The starting design was a 117-residue nanobody directed at a RelE/ParE family toxin from a type II toxin-antitoxin system of Parabacteroides. It had no well-defined seat on the toxin, so its contacts could not be assigned with confidence. Nothing here was measured: all structures and outcomes came from structure prediction.

Target sequence: MDEIRIKWLPKAVGHIDDHCAFLAEKNEKAAYELYITLVKSADIFYTFPQAGPVEPLLADMPECFRSLVVNGHYKLVYTVKECLIEIHAVWDCRQDTLRLKQVLER

Starting nanobody: QVQLQESGGGLVQPGGSLRLSCAASGFTLFFRDMRWYRQAPGEEREFVAFIRSGDGSTNYADSVKGRFTISRDNGKNTLYLQMNSLKPEDTAVYFCVATQERIFESWGQGTQVTVSS

Structure prediction before any mutation:
């Protein structure tokens, strides 16, 4: 049985960078701490790949996206394919779901 | 998509100065550990300088302490290496490297620095 692998898609890396860069304009230390928190939050998937439930707001998409709420109001939006976890987005839950679908389709 | 592009290398006389630049694209440089390495012909790659993500603390190889300064400009998404009091022993191809734990390691293509009379 192969070990669990986590792949951060480039788009998801960009989402983290954007969330943190906005905060860094006001507080660089807080931005760095947020960055570390968001990146490390995926470590649970090495033990519990299905820690995030299937995302009801994305249920009409064929990919079967799961999401895990982290740090209060961010979601890691991801898929599980056997031993491969792909992180497709890091989403601020306060944003419109239609925009999330557009990001995931691109 | 993640890319590092070095520039600023060239030929300089002993005692001279150069400033190397390393422009990052596809990621935000501030959140990555950044390093400079160098490699002279026939030698292994040698660590030169380090700047830590977040707090920006730095570390240098003993051979360059007091002469070289690593810095970054987050607004331009660019890493720098200011090289002063250059010596023939500093002749090498210089590489910038970005590391993000759990995500990636990216190397530039290198820029040649030649210190010669």
């Amino acid at each position: 049985m192969d070990e669990i692998r986590i792949k951060w898609l480039p788009k998801a890396v960009g989402h983290i960078d954007d969330h943190c860069a906005f905060l860094a304009e006001k507080n660089e230390k807080a931005a760095y701490e947020l960055y570390i928190t968001l990146v490390k939050s995926a470590d649970i998937f090495y033990t519990f790949p299905q820690a995030g439930p299937v995302e009801p707001l994305l249920a009409d998409m064929p990919e079967c996206f799961r999401s895990l709420v982290v740090n209060g109001h961010y979601k890691l939006v991801y898929t599980v394919k056997e031993c491969l976890i792909e992180i497709h987005a890091v989403w601020d839950c306060r944003q419109d779901t239609l925009r999330l679908k557009q990001v995931l389709e691109r | 998509q993640v890319q590092l592009q070095e520039s600023g290398g060239g030929l300089v006389q002993p005692g001279g100065s150069l400033r190397l630049s390393c422009a990052a694209s596809g990621f935000t440089l501030f959140f990555r550990d950044m390093r400079w390495y160098r490699q002279a012909p026939g030698e292994e790659r040698e660590f030169v300088a380090f700047i830590r993500s977040g707090d920006g603390s730095t570390n240098y190889a003993d051979s360059v302490k007091g002469r070289f300064t690593i810095s970054r400009d987050n607004g331009k998404n660019t890493l720098y290496l200011q090289m002063n009091s250059l010596k023939p022993e500093d002749t090498a191809v210089y590489f910038c490297v970005a590391t993000q734990e759990r995500i990636f390691e990216s190397w530039g293509q290198g820029t040649q620095v030649t210190v010669s009379s």

Residues are numbered sequentially along each chain, not by an antibody scheme. Mutations always refer to the binder, and each trial was built on the best design so far, called the current lead.

## Trial 1: Position 54

With Gly54→Pro in CDR2, the predicted interface was about as good as that of the starting design. Proline stiffens a loop and adds a small nonpolar ring, which here rested against the target's Tyr32. That contact brought no clear advantage, and glycine stayed.

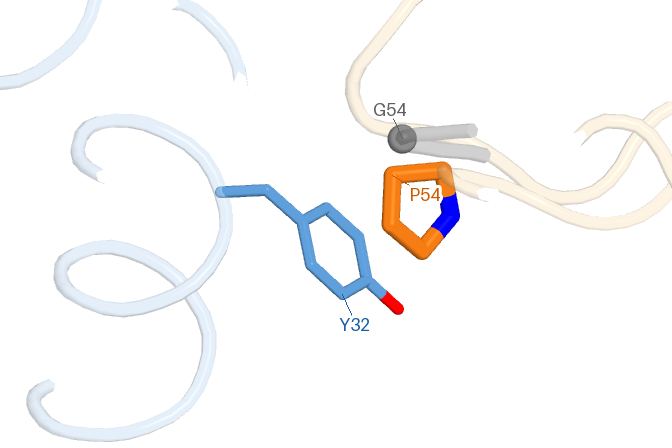
Gly54→Pro beside the target's Tyr32, with the old residue in gray, the new one in orange and target residues in blue. Each close-up shows one of several predicted models, with close polar atoms joined by dashes; the text goes by what most predictions agree on, which may be fewer bonds.

## Trial 2: Position 31

Phe31→Ile in CDR1 was predicted to make a looser binder than the current lead. It replaced a flat aromatic ring with a smaller, branched side chain. Neither version settled into a reliable pose, so contacts could not explain the drop. Phenylalanine was kept.

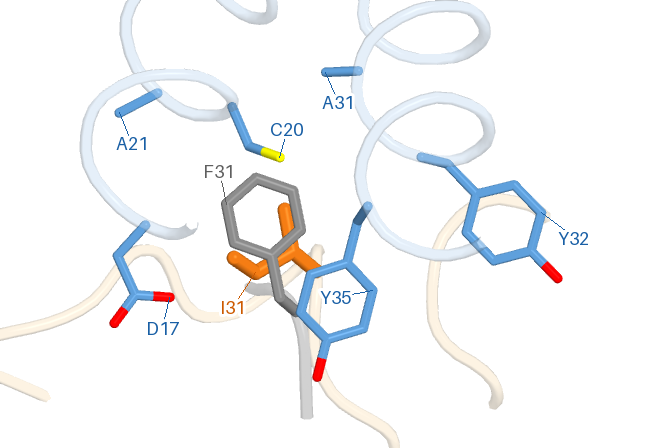
Phe31→Ile with the target's Asp17, Cys20, Ala21, Ala31, Tyr32 and Tyr35.

## Trial 3: Position 100

For Gln100→Met in CDR3, the computed verdict was better. The design now took up a defined position, with Met100 lying against the target's Val13 and Tyr35. Methionine is about as long and flexible as glutamine but lacks the polar amide, so it probably suited this nonpolar helical surface better. This variant became the current lead.

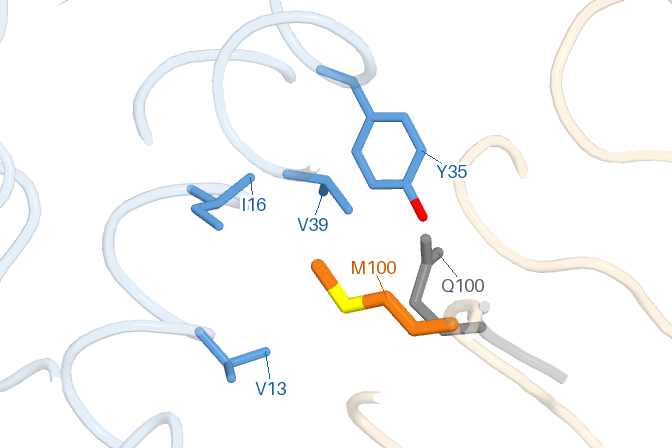
Gln100→Met with the target's Val13, Ile16, Tyr35 and Val39.

## Trial 4: Position 32

The predicted effect of Arg32→Tyr in CDR1 was unfavorable. Arg32 had formed a salt bridge with the target's Asp17, and with tyrosine in its place the pose became uncertain. In this background, the neutral ring apparently could not make up for the missing charge pair. The lead kept its arginine.

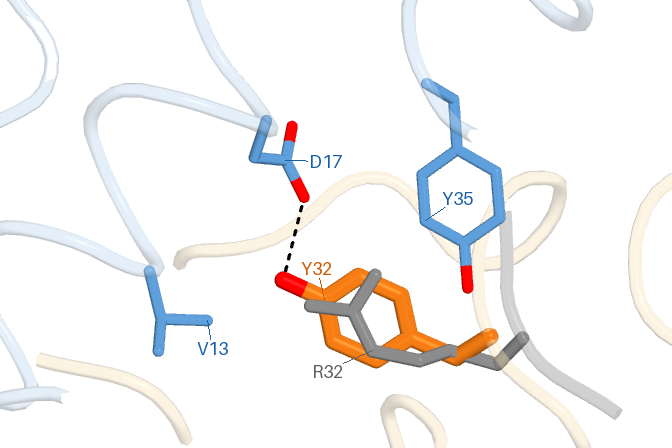
Arg32→Tyr with the target's Val13, Asp17 and Tyr35.

## Trial 5: Position 103

With Ile103→Trp in CDR3, the modelled affinity sank below that of the current lead. Isoleucine had packed against the target's Trp8 and Val39, and tryptophan touched both while also reaching Val13. Elsewhere, the target's Tyr35 lost its hydrogen bond to the backbone of the binder's Phe31 and gained one to Arg32. The bulky indole may have nudged the binder out of its preferred fit, and Ile103 was retained.

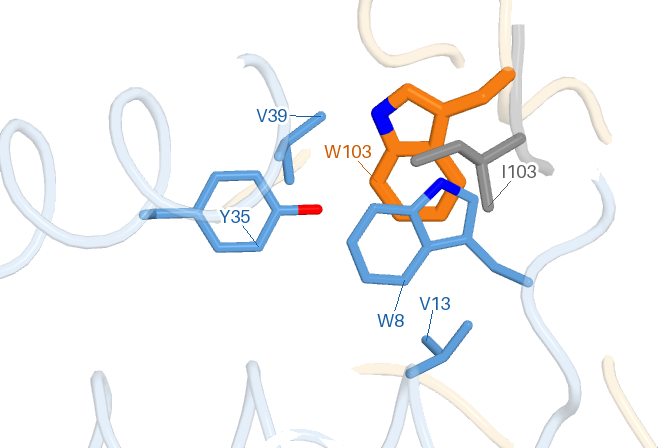
Ile103→Trp with the target's Trp8, Val13, Tyr35 and Val39.

## Trial 6: Position 53

The Ser53→Phe variant, altered in CDR2, was predicted to be neither stronger nor weaker than the current lead. Serine's hydrogen bond to the target's Tyr32 gave way to packing against that residue and Ile36. The target's Tyr35 again switched its hydrogen bond from the Phe31 backbone to Arg32, and the binder's Phe30 left the target's Glu28. Gains and losses seem to have cancelled, so serine stayed.

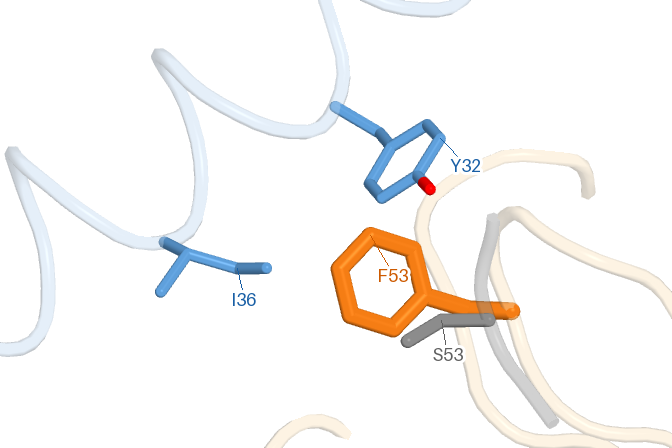
Ser53→Phe with the target's Tyr32 and Ile36.

## Trial 7: Position 53

Ser53→Asp gave a predicted interface worse than that of the current lead. Where serine had hydrogen-bonded only to the target's Tyr32, aspartate bonded to both Tyr32 and Tyr35 and also packed against the former. The binder's Ile103 gained contact with the target's Val13, while Phe30 lost Glu28. These contacts did not readily explain the decline, though stripping water from a carboxylate can cost more than its hydrogen bonds repay. The mutation was dropped.

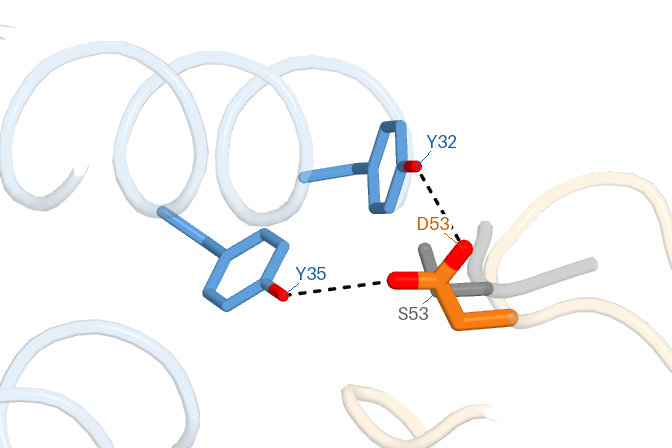
Ser53→Asp with the target's Tyr32 and Tyr35.

## Trial 8: Positions 31, 54 and 102

Together, Phe31→Ile, Gly54→Arg and Arg102→Ser were predicted to make a far looser binder. In the lead, CDR1's Phe31 had nestled among the target's Cys20, Ala31, Tyr32 and Tyr35, with a backbone hydrogen bond to Tyr35. CDR2's Gly54 had only grazed the target's Tyr32, and CDR3's Arg102 had formed a salt bridge with its Asp43. The variant had no dependable pose. Phe31→Ile was a plausible contributor, given trial 2, but the three effects could not be separated. None was carried forward.

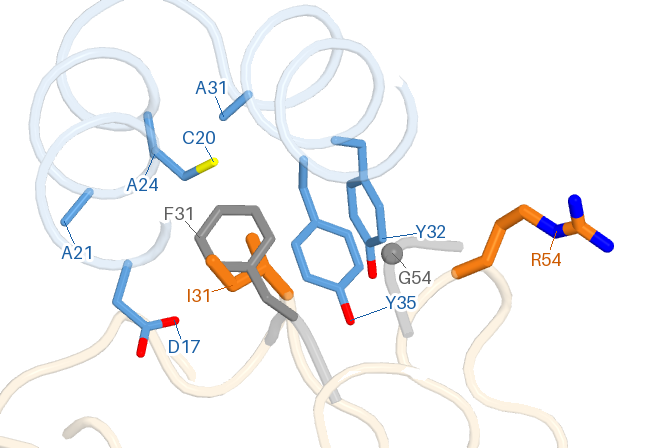
Phe31→Ile and Gly54→Arg with the target's Asp17, Cys20, Ala21, Ala24, Ala31, Tyr32 and Tyr35.

## Trial 9: Position 31

For Phe31→Val alone, the computed verdict was worse. The phenyl ring had bridged the target's Cys20 on one helical stretch and Ala31, Tyr32 and Tyr35 on another, and with valine the binder no longer docked convincingly. Isoleucine and valine are both hydrophobic, so their poor showing suggested that this pocket needed the reach and flat shape of the ring. Phe31 stayed.

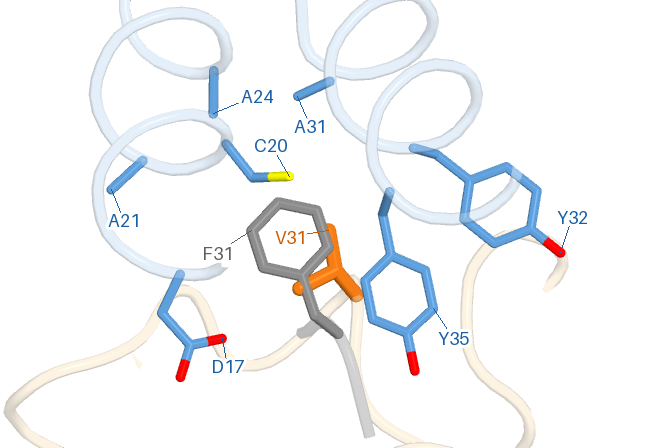
Phe31→Val with the target's Asp17, Cys20, Ala21, Ala24, Ala31, Tyr32 and Tyr35.

## Trial 10: Position 102

The predicted effect of Arg102→Tyr in CDR3 was favorable. The salt bridge to the target's Asp43 disappeared, and tyrosine instead packed against Ile6 and Trp8 on a target strand and hydrogen-bonded to Trp8. The binder's Phe30 lost touch with the target's Glu28. Salt bridges exposed to water often contribute little, and a ring that both covered nonpolar surface and made a hydrogen bond was probably worth more. The current lead now carried Met100 and Tyr102.

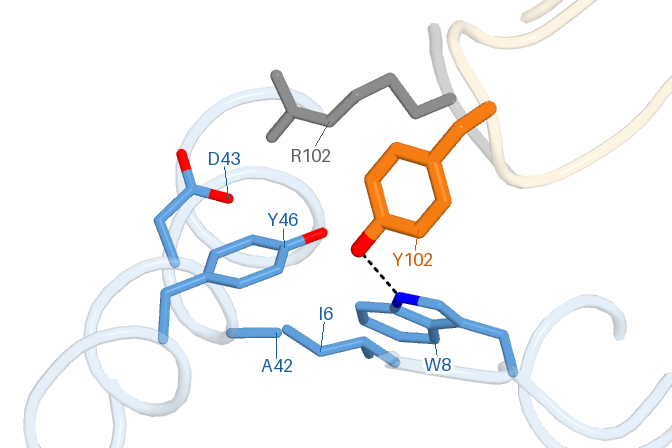
Arg102→Tyr with the target's Ile6, Trp8, Ala42, Asp43 and Tyr46.

## Trial 11: Position 54

When Gly54→Pro was tried on this lead, the modelled affinity stayed about level. Proline leaned on the target's Tyr32, which glycine had hardly reached. The binder's Phe30 and Met100 gained packing with the target's Glu28 and Ile36, respectively, and Arg32 gained a hydrogen bond to its Tyr35. In exchange, the binder lost Thr28's packing on Asp17, the Phe31 backbone bond to Tyr35 and Ser53's bond to the target's Tyr32. The reshuffling appeared to balance out, and the lead was unchanged.

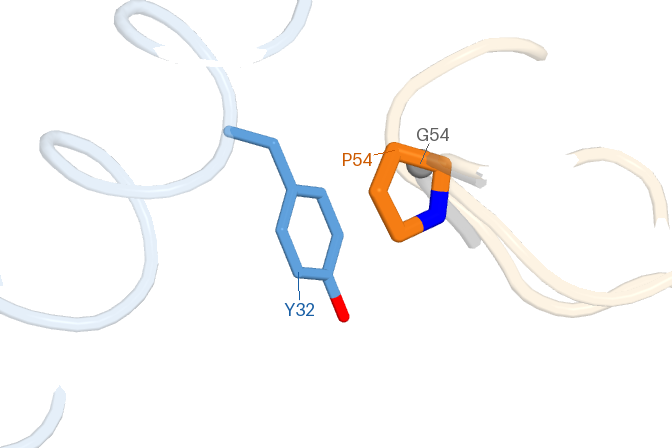
Gly54→Pro with the target's Tyr32.

## Trial 12: Positions 28, 53 and 104

The variant combining Thr28→His, Ser53→Arg and Phe104→Trp was predicted to be much the weaker binder. In CDR1, threonine's contact with the target's Asp17 was replaced by histidine's with Ala21. In CDR2, serine's hydrogen bond to the target's Tyr32 gave way to arginine packing on Tyr32 and Tyr35. In CDR3, tryptophan pressed on the target's Val13, which phenylalanine had only brushed, and Met100 also met Val13.

Meanwhile, the binder's Phe31 lost the target's Tyr32, and Tyr102 lost Ile6. Three larger side chains may have displaced these anchors, but no single mutation could be blamed. All were discarded.

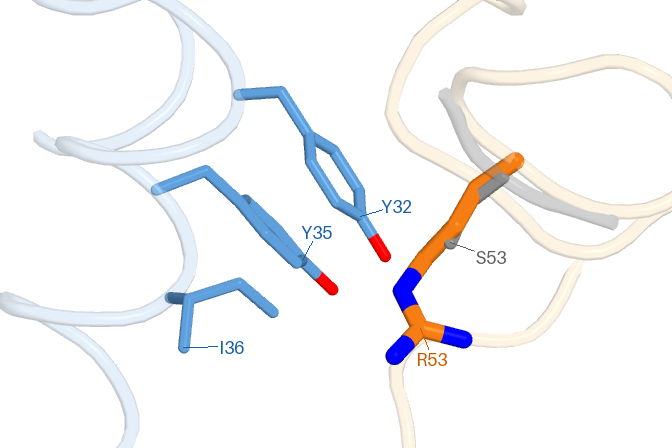
Ser53→Arg with the target's Tyr32, Tyr35 and Ile36.

## Trial 13: Positions 28, 32 and 54

With Thr28→His, Arg32→Tyr and Gly54→Pro, the predicted interface was better than that of the current lead. Threonine had merely packed on the target's Asp17, whereas His28 hydrogen-bonded to it, with a backbone bond as well, and packed against Asp17 and Ala21. The binder's new Tyr32 replaced the salt bridge with hydrogen bonds to the target's Asp17 and Tyr35, and also lay against Tyr35. The binder's Phe31 reached the target's Ala21.

As in trial 11, Pro54 rested on the target's Tyr32, Phe30 gained Glu28 and Met100 gained Ile36, while the hydrogen bonds from the Phe31 backbone and Ser53 were lost.

Arg32→Tyr had fared poorly alone on an earlier lead, and Gly54→Pro had been neutral. Perhaps His28 and the new tyrosine supported each other around the target's Asp17, though the gain could only be credited to the set. All three mutations entered the current lead.

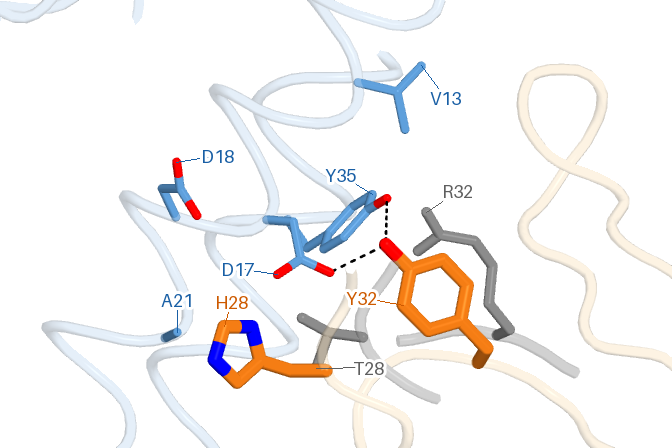
Thr28→His and Arg32→Tyr with the target's Val13, Asp17, Asp18, Ala21 and Tyr35.

## Trial 14: Position 102

Tyr102→Val was predicted to loosen binding relative to the current lead. Tyrosine had packed against the target's Trp8 and hydrogen-bonded to it, while valine made no consistent contact with the target. It was probably too short to reach the strand, and its side chain had no polar group to offer. Tyr102 was retained.

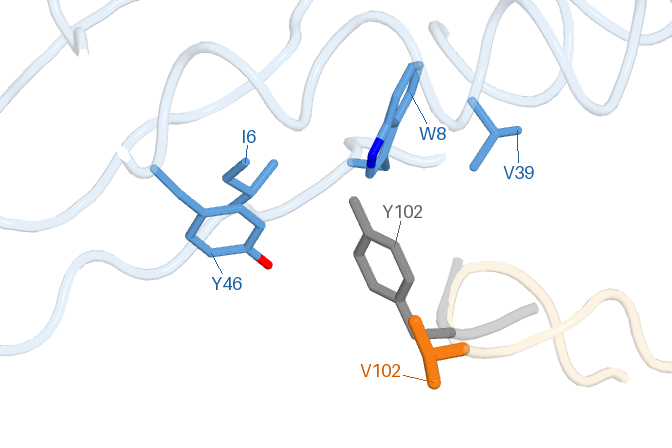
Tyr102→Val with the target's Ile6, Trp8, Val39 and Tyr46.

## Trial 15: Position 32

For Tyr32→Phe in the binder's CDR1, the computed verdict was far worse. The ring still packed on the target's Tyr35, but the hydrogen bonds to Asp17 and Tyr35 vanished. CDR3 was disturbed too: Tyr102 gave up both its packing and its hydrogen bond with the target's Trp8 and bonded to Asp43 instead, and Ile103 lost Val13. Since only a hydroxyl had been removed, that group appeared to help align the whole interface in this lead. Tyrosine stayed.

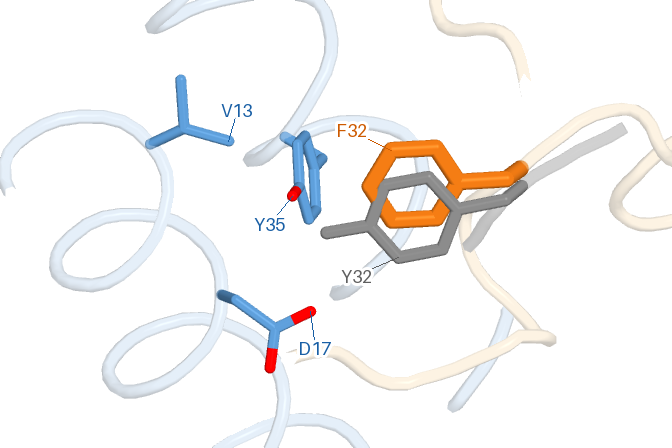
The binder's Tyr32→Phe with the target's Val13, Asp17 and Tyr35.

## Trial 16: Positions 30, 53 and 102

The predicted effect of combining Phe30→Ile, Ser53→Gly and Tyr102→Trp was strongly unfavorable. In the lead, Phe30 had packed on the target's Glu28, Ser53 had just skimmed its Tyr32, and Tyr102 had held its Trp8 by packing and a hydrogen bond. The variant could not be placed reliably on the target. Altering contacts at both ends of the site may have been too disruptive, but the individual effects remained unknown. The lead stood.

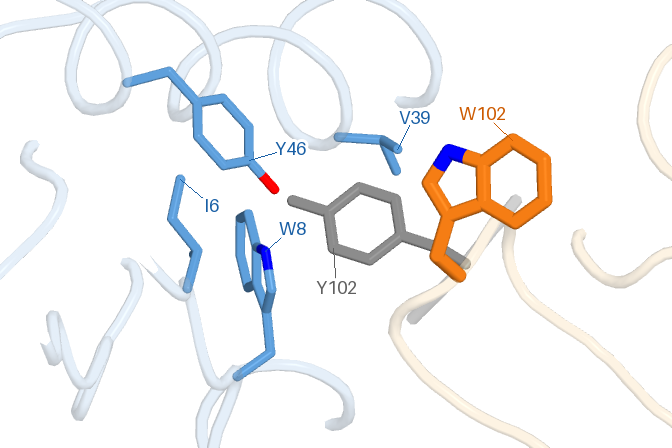
Tyr102→Trp with the target's Ile6, Trp8, Val39 and Tyr46.

## Trial 17: Position 53

With Ser53→His, the modelled affinity fell far below that of the current lead. Serine had made only marginal contact with the target's Tyr32, whereas histidine packed on Tyr32 and Tyr35. The binder's Met100 gained the target's Val13, Ile16 and Val39, but Phe30 lost Glu28, and Phe31 lost Ala31 and Tyr32. Histidine may have levered CDR1 partly out of its pocket. Size alone was not a sufficient explanation, since phenylalanine had been tolerated here in an earlier lead. Ser53 was kept.

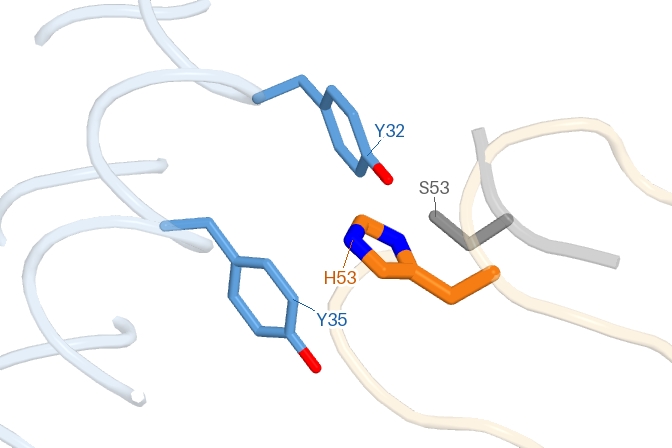
Ser53→His with the target's Tyr32 and Tyr35.

## The resulting design

The best design overall came from trial 13 and carried Thr28→His, Arg32→Tyr, Gly54→Pro, Gln100→Met and Arg102→Tyr. It had a confidently modelled interface and was predicted to bind far better than the starting nanobody.

Final nanobody: QVQLQESGGGLVQPGGSLRLSCAASGFHLFFYDMRWYRQAPGEEREFVAFIRSPDGSTNYADSVKGRFTISRDNGKNTLYLQMNSLKPEDTAVYFCVATMEYIFESWGQGTQVTVSS

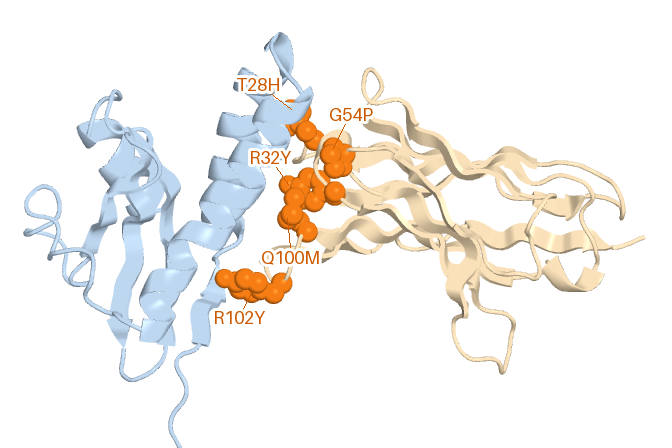
The whole final complex, with the target in pale blue, the binder in pale orange and the side chains that differ from the start as orange spheres.

## What this target wants from a binder

The predictions favored a binder that covered the target's largely nonpolar helical face with CDR1 and CDR3 and extended to the strand bearing Trp8.

In CDR1, they favored phenylalanine at position 31, seated among the target's Cys20, Ala21, Ala31, Tyr32 and Tyr35. They also favored hydrogen-bonding partners for the target's Asp17, supplied by histidine at 28 and tyrosine at 32. That tyrosine needed its hydroxyl, and it improved on arginine only as part of a combination. The binder's Phe30 added packing against the target's Glu28.

In CDR3, the models preferred flexible, nonpolar methionine at 100, against the target's Tyr35 and Ile36, and tyrosine at 102, packing on and hydrogen-bonding to Trp8. Isoleucine at 103 fitted against the target's Trp8, Val13 and Val39. The binder's Glu101 packed on Val39 and formed a salt bridge with Lys40, and Phe104 touched Val13, though neither was tested alone.

CDR2 offered less. Proline at 54 rested on the target's Tyr32 but was neutral by itself, and nothing tried at 53 improved on serine.

The predictions argued against branched aliphatic residues at 31, phenylalanine at 32, aspartate or histidine at 53, valine at 102 and tryptophan at 103. Above all, they warned against assuming that extra contacts meant a better design, since several mutations touched more of the target while loosening the binder's hold elsewhere.